# Fitting a nanobody to a STAS domain, one mutation at a time

The target is a STAS domain-containing protein from Aliivibrio.

Target sequence: MPVMDLCEAKADEIQFNGALDRETVPNIWNKLTKWKPNTTQVKVDLAHVNRIDSAGLVLLLHLIEHAKSKNCHIMLTFVPNQLITLIELSNVESLFADHLNNAKVE

Starting nanobody, numbered straight along the chain: QVQLVESGGGLVQAGGSLRLSCVVSGSIKYLNAMGWYRQAPGKQRELVAAILASGDTKYVDSVKGRFTISKDNAKKTVYLQMNSLKPEDTADYFCNLQNIGDRIRAVWGQGTQVTVSS

Predicted structure:
Amino acid sequence: MPVMDLCEAKADEIQFNGALDRETVPNIWNKLTKWKPNTTQVKVDLAHVNRIDSAGLVLLLHLIEHAKSKNCHIMLTFVPNQLITLIELSNVESLFADHLNNAKVE
Amino acid sequence: QVQLVESGGGLVQAGGSLRLSCVVSGSIKYLNAMGWYRQAPGKQRELVAAILASGDTKYVDSVKGRFTISKDNAKKTVYLQMNSLKPEDTADYFCNLQNIGDRIRAVWGQGTQVTVSS
């Protein structure tokens, strides 16, 4: 996993790579505060995230609120199971529910 | 109760093929990604392939061009077609989905062993 670019932010997509943790979050957030969406919905691709802790969880919540303030809805894709565990343990499912795509298998 | 049952593992010679199946039972509403993970002895479990409800897929670099993830919604089944197998593909393979029911949680199968001999 290349560590060189932990966050690749485009007007319609954000991709995180590597770690989202207390060591990486401050620099990533500094970059994201300058990001401006150009659409009403932006996909956040987490497929290449290999580590996430509670700082990473908080980063994603701040990103969701930042985008919302700009009339942009974040949709998280390829969510790591580590994040699912953090959401469950932190009792914050309601803060993420509208930001996780759903599919029914009936 | 949501359950995942994998099948299709086994012993195969290098260069061979296997098709893994994962049957989902129970009524579910899940996040739009289902996937296959693998864990070799002494290694951490890693993502192999994922498929979104949209049909979009992602693969770890080491399997691109060799493995194909697919799904059959009518059969509640996710597949992993593994071609051109290499000894480094030897691992336990686990099916995964992220269920949204009473709470958001990961659901895992019991795993199916794939062993690739040289």
């Amino acid at each position: 996993m290349p560590v060189m670019d932990l966050c690749e932010a485009k007007a319609d997509e954000i991709q995180f790579n590597g770690a989202l943790d207390r060591e990486t979050v401050p620099n990533i957030w500094n970059k994201l505060t300058k990001w401006k969406p150009n659409t009403t919905q932006v996909k956040v691709d987490l497929a290449h995230v290999n580590r996430i802790d509670s700082a990473g969880l908080v980063l994603l919540l701040h990103l969701i609120e930042h985008a919302k303030s700009k009339n942009c809805h974040i949709m998280l894709t390829f969510v790591p199971n580590q994040l699912i565990t953090l959401i469950e343990l932190s009792n914050v499912e309601s803060l993420f529910a509208d930001h996780l795509n759903n599919a029914k298998v009936e | 109760q949501v359950q995942l049952v994998e099948s299709g593992g086994g012993l195969v010679q290098a260069g061979g093929s296997l098709r893994l199946s994962c049957v989902v039972s129970g009524s579910i509403k899940y996040l739009n990604a289902m996937g296959w993970y693998r864990q070799a002895p002494g290694k951490q479990r890693e993502l192999v392939a994922a498929i979104l409800a949209s049909g979009d897929t992602k693969y770890v670099d080491s399997v691109k061009g060799r493995f194909t993830i697919s799904k059959d919604n009518a059969k509640k089944t996710v597949y992993l077609q593994m071609n051109s197998l290499k000894p480094e593909d030897t691992a336990d393979y686990f099916c995964n989905l992220q269920n949204i029911g009473d709470r958001i949680r990961a659901v895992w199968g019991q795993g199916t062993q794939v062993t690739v001999s040289s």

Every structure and every verdict on binding below is computed from a modelled interface; nothing here has been measured.

## Step 1: I104R

Problem: Binder residue I104 sits in CDR3. Does I104R cost us anything in binding to the target?

Solution: Yes, a large loss of binding is predicted. I104 packs on I84 and E93, both on target helices. With R104 the model finds no reliable placement, so there are no new contacts to read. Arginine could in principle pair with acidic E93, but a likely problem is its charge beside hydrophobic I84. The starting design remains the incumbent.

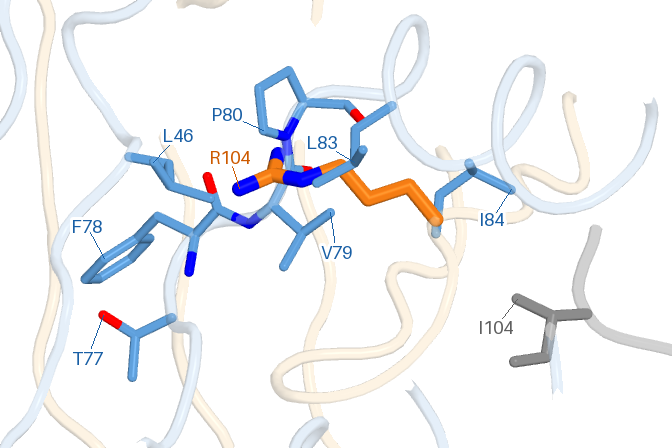
I104R laid onto the earlier design's pose, with the old side chain gray, the new one orange and target residues including F78, L83 and I84 blue. Only one of the repeated predictions is pictured each time, with dashes for its possible hydrogen bonds; some don't hold up in repeat predictions, and the text doesn't count them.

## Step 2: K29F

Problem: K29 is in the binder's CDR1. Can you tell me, please, whether binding to the target gets worse or better with the K29F variant?

Solution: Much worse, according to the prediction. K29 makes only light contact with A103 and K104 in a target loop, and F29 leaves the complex without a dependable modelled pose. Trading a charged side chain for a greasy aromatic one may suit this lightly contacted spot poorly, though so large a drop is more than the old contacts explain. The starting design stays.

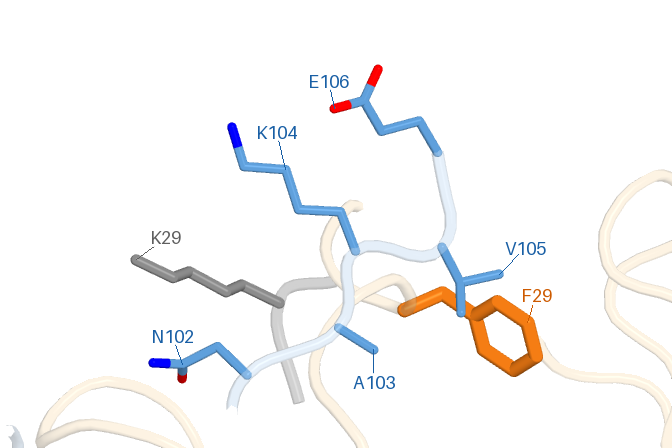
K29F laid onto the earlier design's pose, near target residues A103, K104 and V105.

## Step 3: L31F and A106P

Problem: This step changes CDR1 and CDR3 of the binder together. If you can, please tell me: with the L31F, A106P variant, does the binder become less sticky toward the target?

Solution: Yes, far less sticky, by prediction. L31 only grazes N101 in a target loop, while A106 packs on helix residue N81. With both mutations in place, the model cannot position the binder with any certainty. Proline is rigid and could disturb the CDR3 loop, but this pair alone cannot say which mutation does the damage. The incumbent is unchanged.

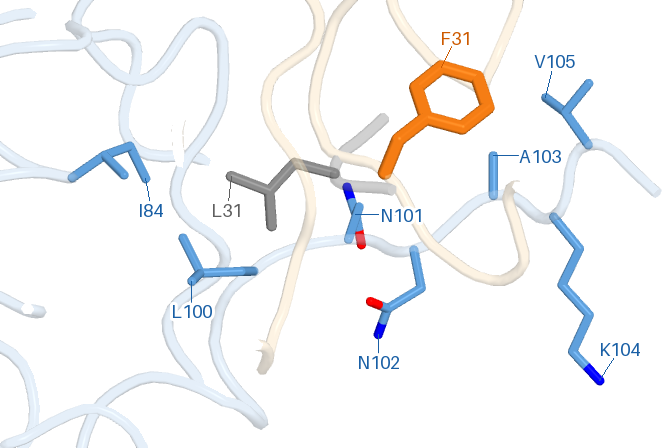
L31F laid onto the earlier design's pose, with target residues L100, N101 and A103 among those drawn.

## Step 4: Q98G

Problem: Q98 is a CDR3 residue of the binder. Tell me whether the Q98G variant gains or loses affinity for the target.

Solution: It loses a great deal of predicted affinity. Q98 hydrogen-bonds to the backbone of V79 and to N81, and also packs on I84. Glycine has no side chain to do any of this, which probably accounts for much of the loss. The modelled complex no longer holds a trustworthy arrangement, and the starting design continues as the incumbent.

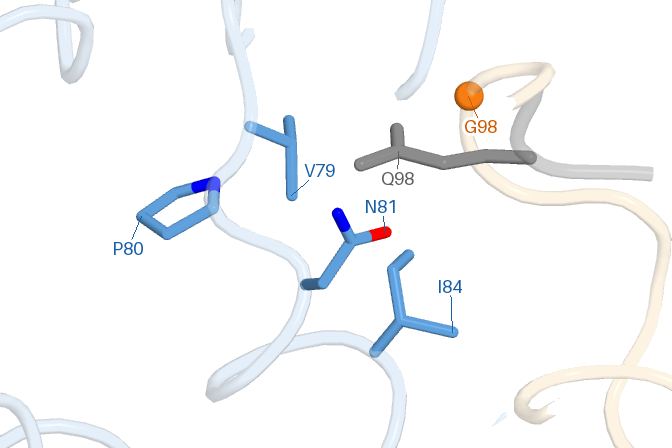
Q98G laid onto the earlier design's pose, beside target residues V79, N81 and I84.

## Step 5: A106Y

Problem: A106 lies near the end of the binder's CDR3. Does A106Y weaken the interaction between the binder and the target?

Solution: Yes, the interaction is predicted to weaken severely. The small A106 packs on target residue N81. Y106 is far larger, and the model offers no firm placement for the resulting complex. The likeliest reading is that the space beside N81 suits a small side chain better than a bulky aromatic one. The mutation is dropped.

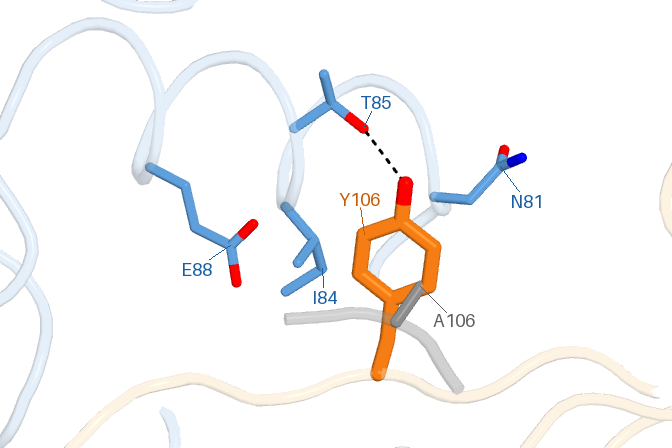
A106Y near target residues N81, I84, T85 and E88.

## Step 6: I104Y

Problem: This step returns to CDR3 position 104 with an aromatic residue. Classify the effect of I104Y on binding to the target as increased, decreased, or unchanged.

Solution: Decreased, and by a wide margin in the prediction. I104 packs on the target's I84 and E93, but the contacts of Y104 cannot be read because the predicted pose is unreliable. Tyrosine adds a polar hydroxyl as well as bulk, and that polar group may be poorly suited to a spot beside I84. The starting design is still the incumbent.

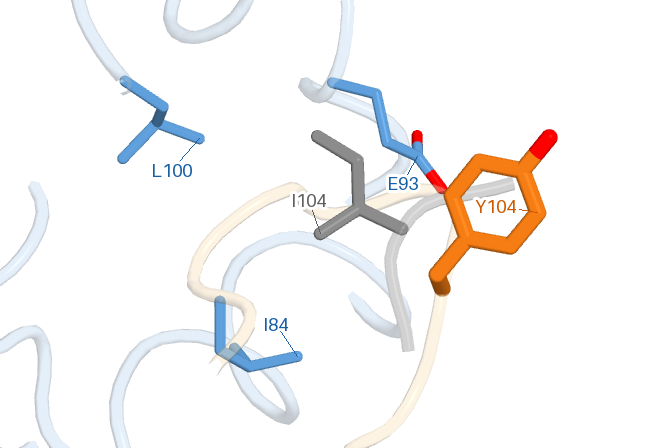
I104Y laid onto the earlier design's pose, with target residues I84, E93 and L100.

## Step 7: I28F and K58E

Problem: I28 is in the binder's CDR1 and K58 in its CDR2. Does the combination I28F, K58E cost us anything in binding to the target?

Solution: Yes, much of the predicted binding is lost. I28 packs on V105, while K58 forms a salt bridge with D45 and packs on A47 and F78. Glutamate reverses the charge at 58, so E58 would tend to repel acidic D45. That is a plausible contributor, but I28F changes at the same time and the model gives no secure pose. Neither mutation is kept.

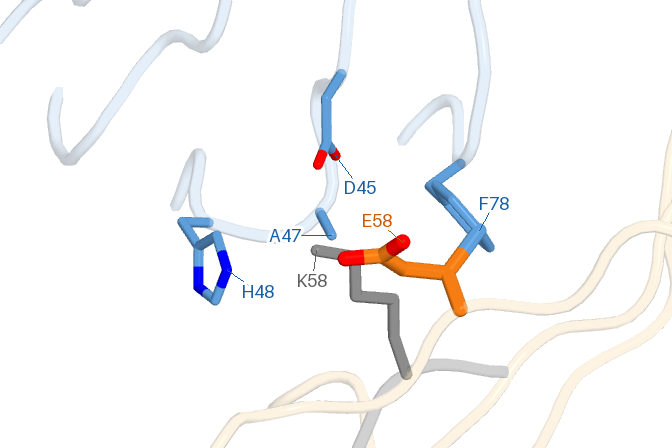
K58E near target residues D45, A47, H48 and F78.

## Step 8: A106P

Problem: Here the CDR3 proline from step 3 is tested without its partner. Can you tell me, please, whether binding to the target gets worse or better with the A106P variant?

Solution: Much worse, most likely. A106 packs on the target's N81, and P106 by itself is enough to leave the predicted complex without a convincing arrangement. Proline's rigidity is a reasonable suspect. The result also sheds light on step 3: A106P can produce a large loss without L31F, so that earlier failure says little about F31. The incumbent stands.

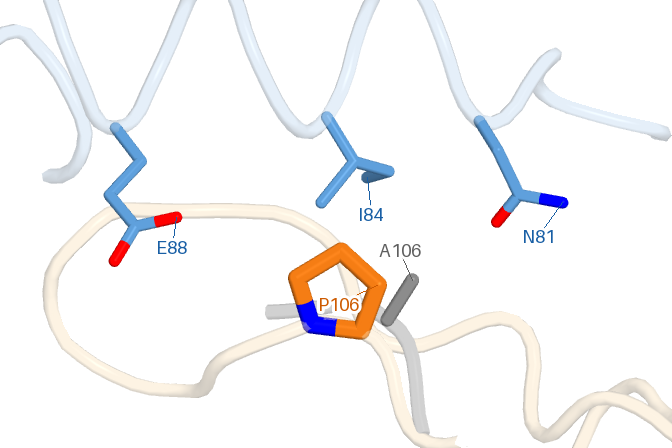
A106P laid onto the earlier design's pose, beside target residues N81, I84 and E88.

## Step 9: Y30I and L31G

Problem: Two neighbors in the binder's CDR1 change together. If you can, please tell me: with the Y30I, L31G variant, does the binder become less sticky toward the target?

Solution: Yes, it is predicted to be far less sticky. Y30 packs on the target's A103 and K104, whereas L31 only brushes N101. I30 gives up an aromatic ring and G31 gives up its side chain, so less surface is available for contact. That may contribute, but the two effects cannot be separated, and the new pose is too uncertain to interpret. The starting design carries on.

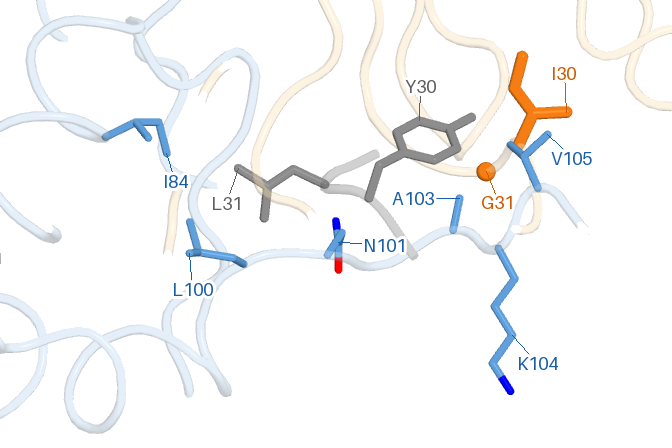
Y30I and L31G laid onto the earlier design's pose, near target residues N101, A103 and K104.

## Step 10: L31F and A33Q

Problem: CDR1 changes at two positions again, with a larger side chain at each. Tell me whether the L31F, A33Q variant gains or loses affinity for the target.

Solution: It gains predicted affinity. L31 touches N101 only lightly and A33 has no steady target contact. In the new model, F31 packs on V105 and its backbone hydrogen-bonds with that of A103. Q33 packs on F78, and its side chain hydrogen-bonds to the backbone of V79. Binder residue Y30 also picks up packing on N102. These added contacts plausibly explain the gain, though the pair does not show how it is shared. Both mutations are carried forward in the new incumbent.

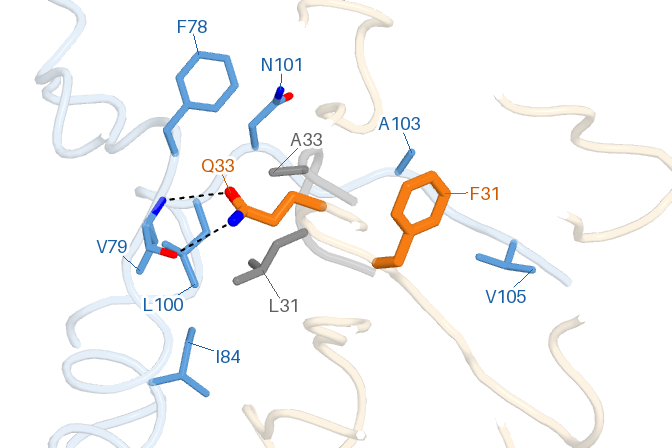
L31F and A33Q with target residues F78, V79, A103 and V105 among those drawn.

## Step 11: I104L

Problem: CDR3 position 104 now receives a side chain of similar size and character. Does I104L weaken the interaction between the binder and the target?

Solution: No, the predicted interaction is essentially unaffected. In the incumbent, I104 packs on I84, E93 and L100. L104 keeps all three and adds I87, while binder residue A106 regains packing on N81. Leucine is about as large and as hydrophobic as isoleucine, which fits the near tie. The extra contacts bring no clear benefit, so I104 stays.

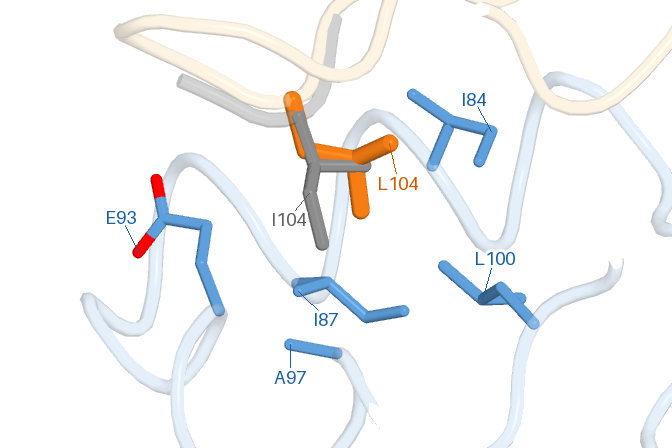
I104L near target residues I84, I87, E93 and L100.

## Step 12: N32I

Problem: N32 sits between the two CDR1 residues changed in step 10. Classify the effect of N32I on binding to the target as increased, decreased, or unchanged.

Solution: Increased, by prediction. N32 packs on the target's L100 and hydrogen-bonds to the backbone of N101. I32 keeps the L100 contact but gives up that hydrogen bond. Hydrophobic isoleucine may simply be a better match for L100. Elsewhere, A53 packs on N102, K76 packs on V105 and R105 forms a salt bridge with E88, while I100 loses its contact with L100. The incumbent now includes I32.

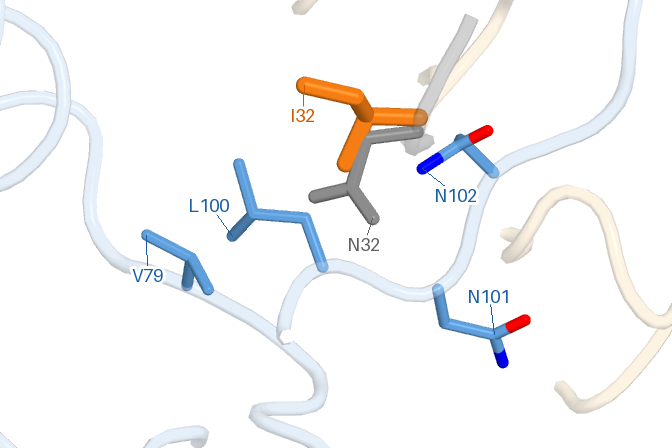
N32I with target residues V79, L100, N101 and N102.

## Step 13: K58I and R103W

Problem: One mutation falls in the binder's CDR2 and the other in CDR3. Does K58I, R103W cost us anything in binding to the target?

Solution: Yes, the predicted loss is large. K58 has its salt bridge with D45 and packs on A47 and F78. R103 hydrogen-bonds to the backbone of E88 and forms a salt bridge with E93. Tryptophan is uncharged and cannot replace that salt bridge, a likely part of the problem, but the share due to K58I is unknown. No dependable pose emerges, and the incumbent from step 12 remains.

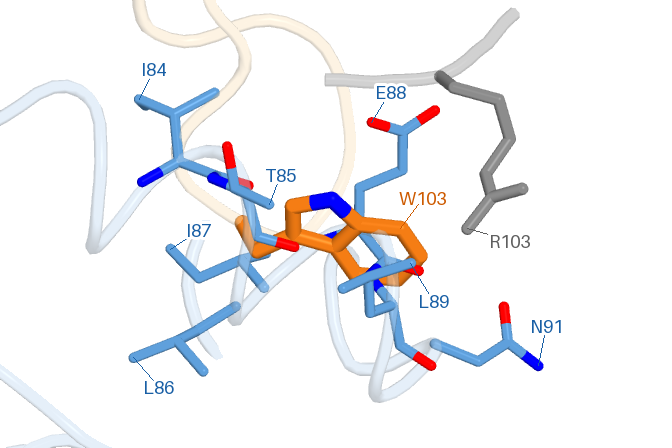
R103W laid onto the earlier design's pose, with target residues I84, E88 and N91 among those drawn.

## Step 14: Q33Y

Problem: Q33 entered the binder's CDR1 in step 10. Can you tell me, please, whether binding to the target gets worse or better with the Q33Y variant?

Solution: Much worse, most likely. Q33 packs on F78 and its side chain hydrogen-bonds to the backbone of V79. Y33 still packs on F78, but the hydrogen bond disappears. Its loss probably matters, and tyrosine's greater bulk may add to the trouble. Q33 is retained.

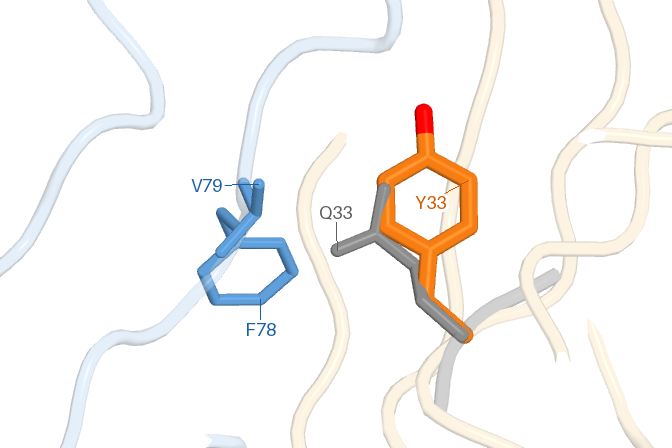
Q33Y beside target residues F78 and V79.

## Step 15: K58R and I104F

Problem: This step pairs a like-charged swap in CDR2 with an aromatic one in CDR3. If you can, please tell me: with the K58R, I104F variant, does the binder become less sticky toward the target?

Solution: No, it is predicted to be about equally sticky. R58 preserves the salt bridge with D45 and the packing on A47 and F78. F104 keeps I84, E93 and L100 and adds I87. Small packing gains also appear at F31 and R103. Both mutations preserve the basic character of the side chain, which may explain the tie, although one could be masking the other. Neither is adopted.

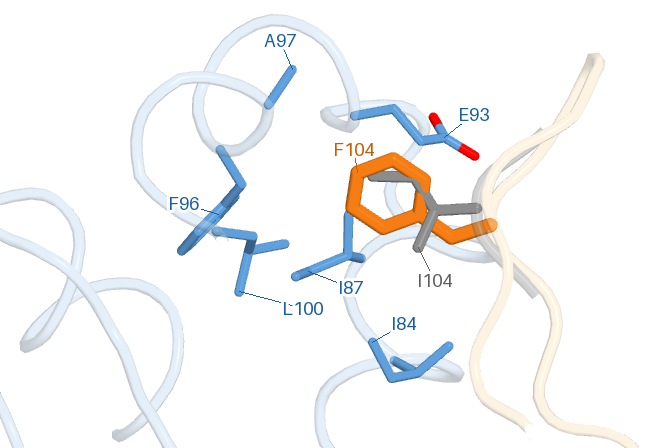
I104F near target residues I84, I87, F96 and L100.

## Step 16: K58H

Problem: CDR2 position 58 is now changed on its own. Tell me whether the K58H variant gains or loses affinity for the target.

Solution: It gains predicted affinity. K58 pairs with D45 and packs on A47 and F78. H58 gives up the salt bridge, keeps both packing contacts and adds H48. Histidine's flat aromatic ring may suit F78 and H48 well enough to make up for the lost charge pairing. H58 joins the incumbent.

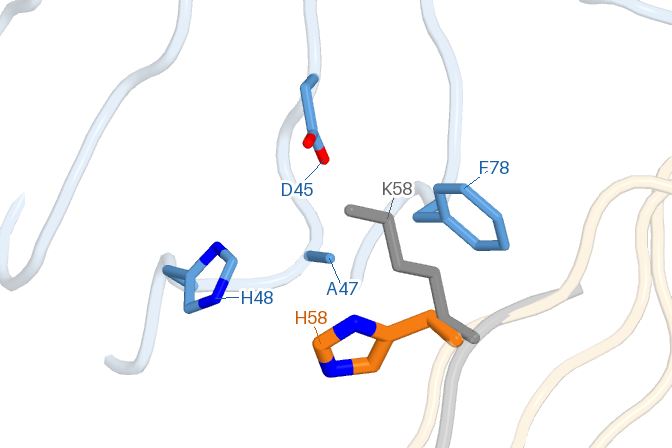
K58H near target residues D45, A47, H48 and F78.

## Step 17: Q98Y

Problem: CDR3 position 98 gets a larger side chain that can still hydrogen-bond. Does Q98Y weaken the interaction between the binder and the target?

Solution: Yes, it is predicted to weaken the interaction, though less drastically than Q98G did against its own incumbent. Q98 bonds to the backbone of V79 and to N81, and packs on I84. Y98 bonds to the backbones of V79 and N81 and packs on V79, N81 and I84. H58 loses its contact with H48. The local contacts look ample, so they do not explain the decline; tyrosine's bulk is one possibility. Q98 stays.

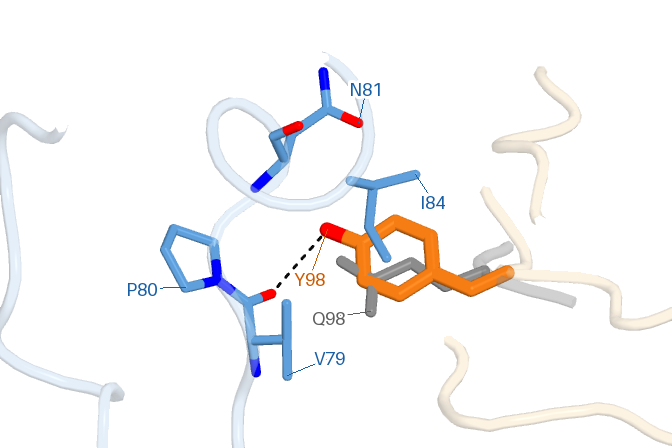
Q98Y with target residues V79, P80, N81 and I84.

## Step 18: Q33V

Problem: CDR1 position 33 is tested with a smaller, nonpolar side chain. Classify the effect of Q33V on binding to the target as increased, decreased, or unchanged.

Solution: Decreased, with a large predicted loss. Q33 packs on F78 and hydrogen-bonds to the backbone of V79. Valine's side chain cannot form that hydrogen bond, a likely reason for the drop and one that also fits Q33Y. The model cannot settle the complex well enough to show what V33 touches. The incumbent from step 16 holds its place.

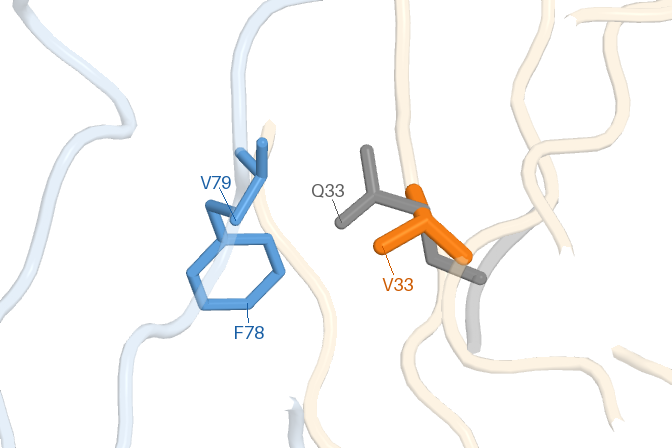
Q33V laid onto the earlier design's pose, beside target residues F78 and V79.

## Step 19: K29D

Problem: CDR1 position 29 swaps a positive charge for a negative one. Does K29D cost us anything in binding to the target?

Solution: No clear cost; predicted binding holds. K29 contributes a hydrogen bond between its backbone and that of V105, and D29 makes the same one. Because the side chain is not part of that bond, its replacement could plausibly matter little. H58 does lose its packing on H48, without a clear overall penalty. With no gain to justify a change, K29 stays.

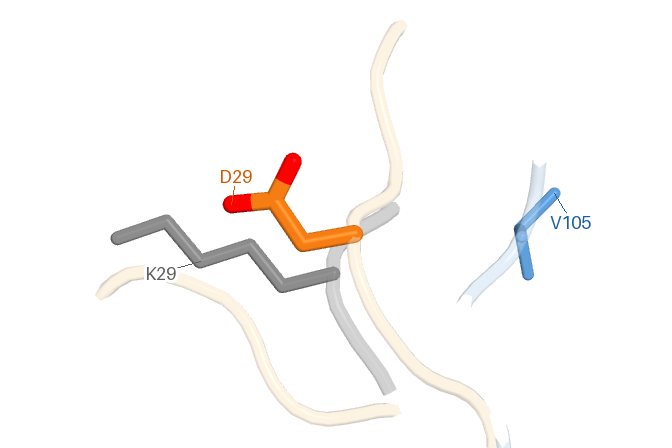
K29D beside target residue V105.

## The final design

The overall best is the incumbent from step 16, which carries L31F, N32I, A33Q and K58H. It is predicted to bind far better than the starting design, with a confidently modelled interface.

Final sequence: QVQLVESGGGLVQAGGSLRLSCVVSGSIKYFIQMGWYRQAPGKQRELVAAILASGDTHYVDSVKGRFTISKDNAKKTVYLQMNSLKPEDTADYFCNLQNIGDRIRAVWGQGTQVTVSS

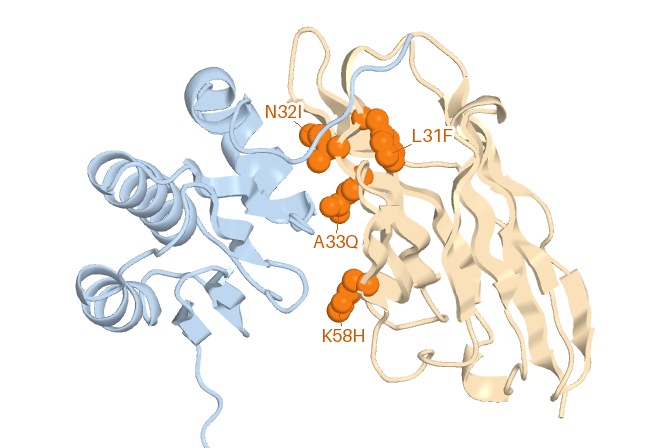
The whole final complex, with the target pale blue, the binder pale orange and the side chains that differ from the start shown as orange spheres.

## What this target wants from a binder

The predictions favor a CDR1 that reaches the target's loop from L100 to V105. Hydrophobic I32 suits L100, while F31 and Y30 pack along the loop, although F31 was never tested alone. Q33 has a more specific role: its side chain bonds to the backbone of V79, and neither tyrosine nor valine is a predicted substitute. At 29, lysine and aspartate rank alike, while phenylalanine is best avoided.

In CDR2, position 58 favors a side chain that packs on A47 and F78. Histidine does best, and the salt bridge to D45 appears dispensable. Arginine is tolerated alongside I104F; glutamate and isoleucine appear only in losing pairs, so the case against each is less certain.

In CDR3, Q98 is the preferred partner for V79 and N81, with glycine far worse and tyrosine worse. Position 104 wants a hydrophobic side chain against I84 and L100: isoleucine and leucine rank alike, phenylalanine is tolerated alongside K58R, and arginine and tyrosine are poor choices. A106 is best left small and free of proline. R103 and R105 offer positive charge to E93 and E88, and keeping it seems prudent, though R103W was tried only in a pair and R105 was never changed.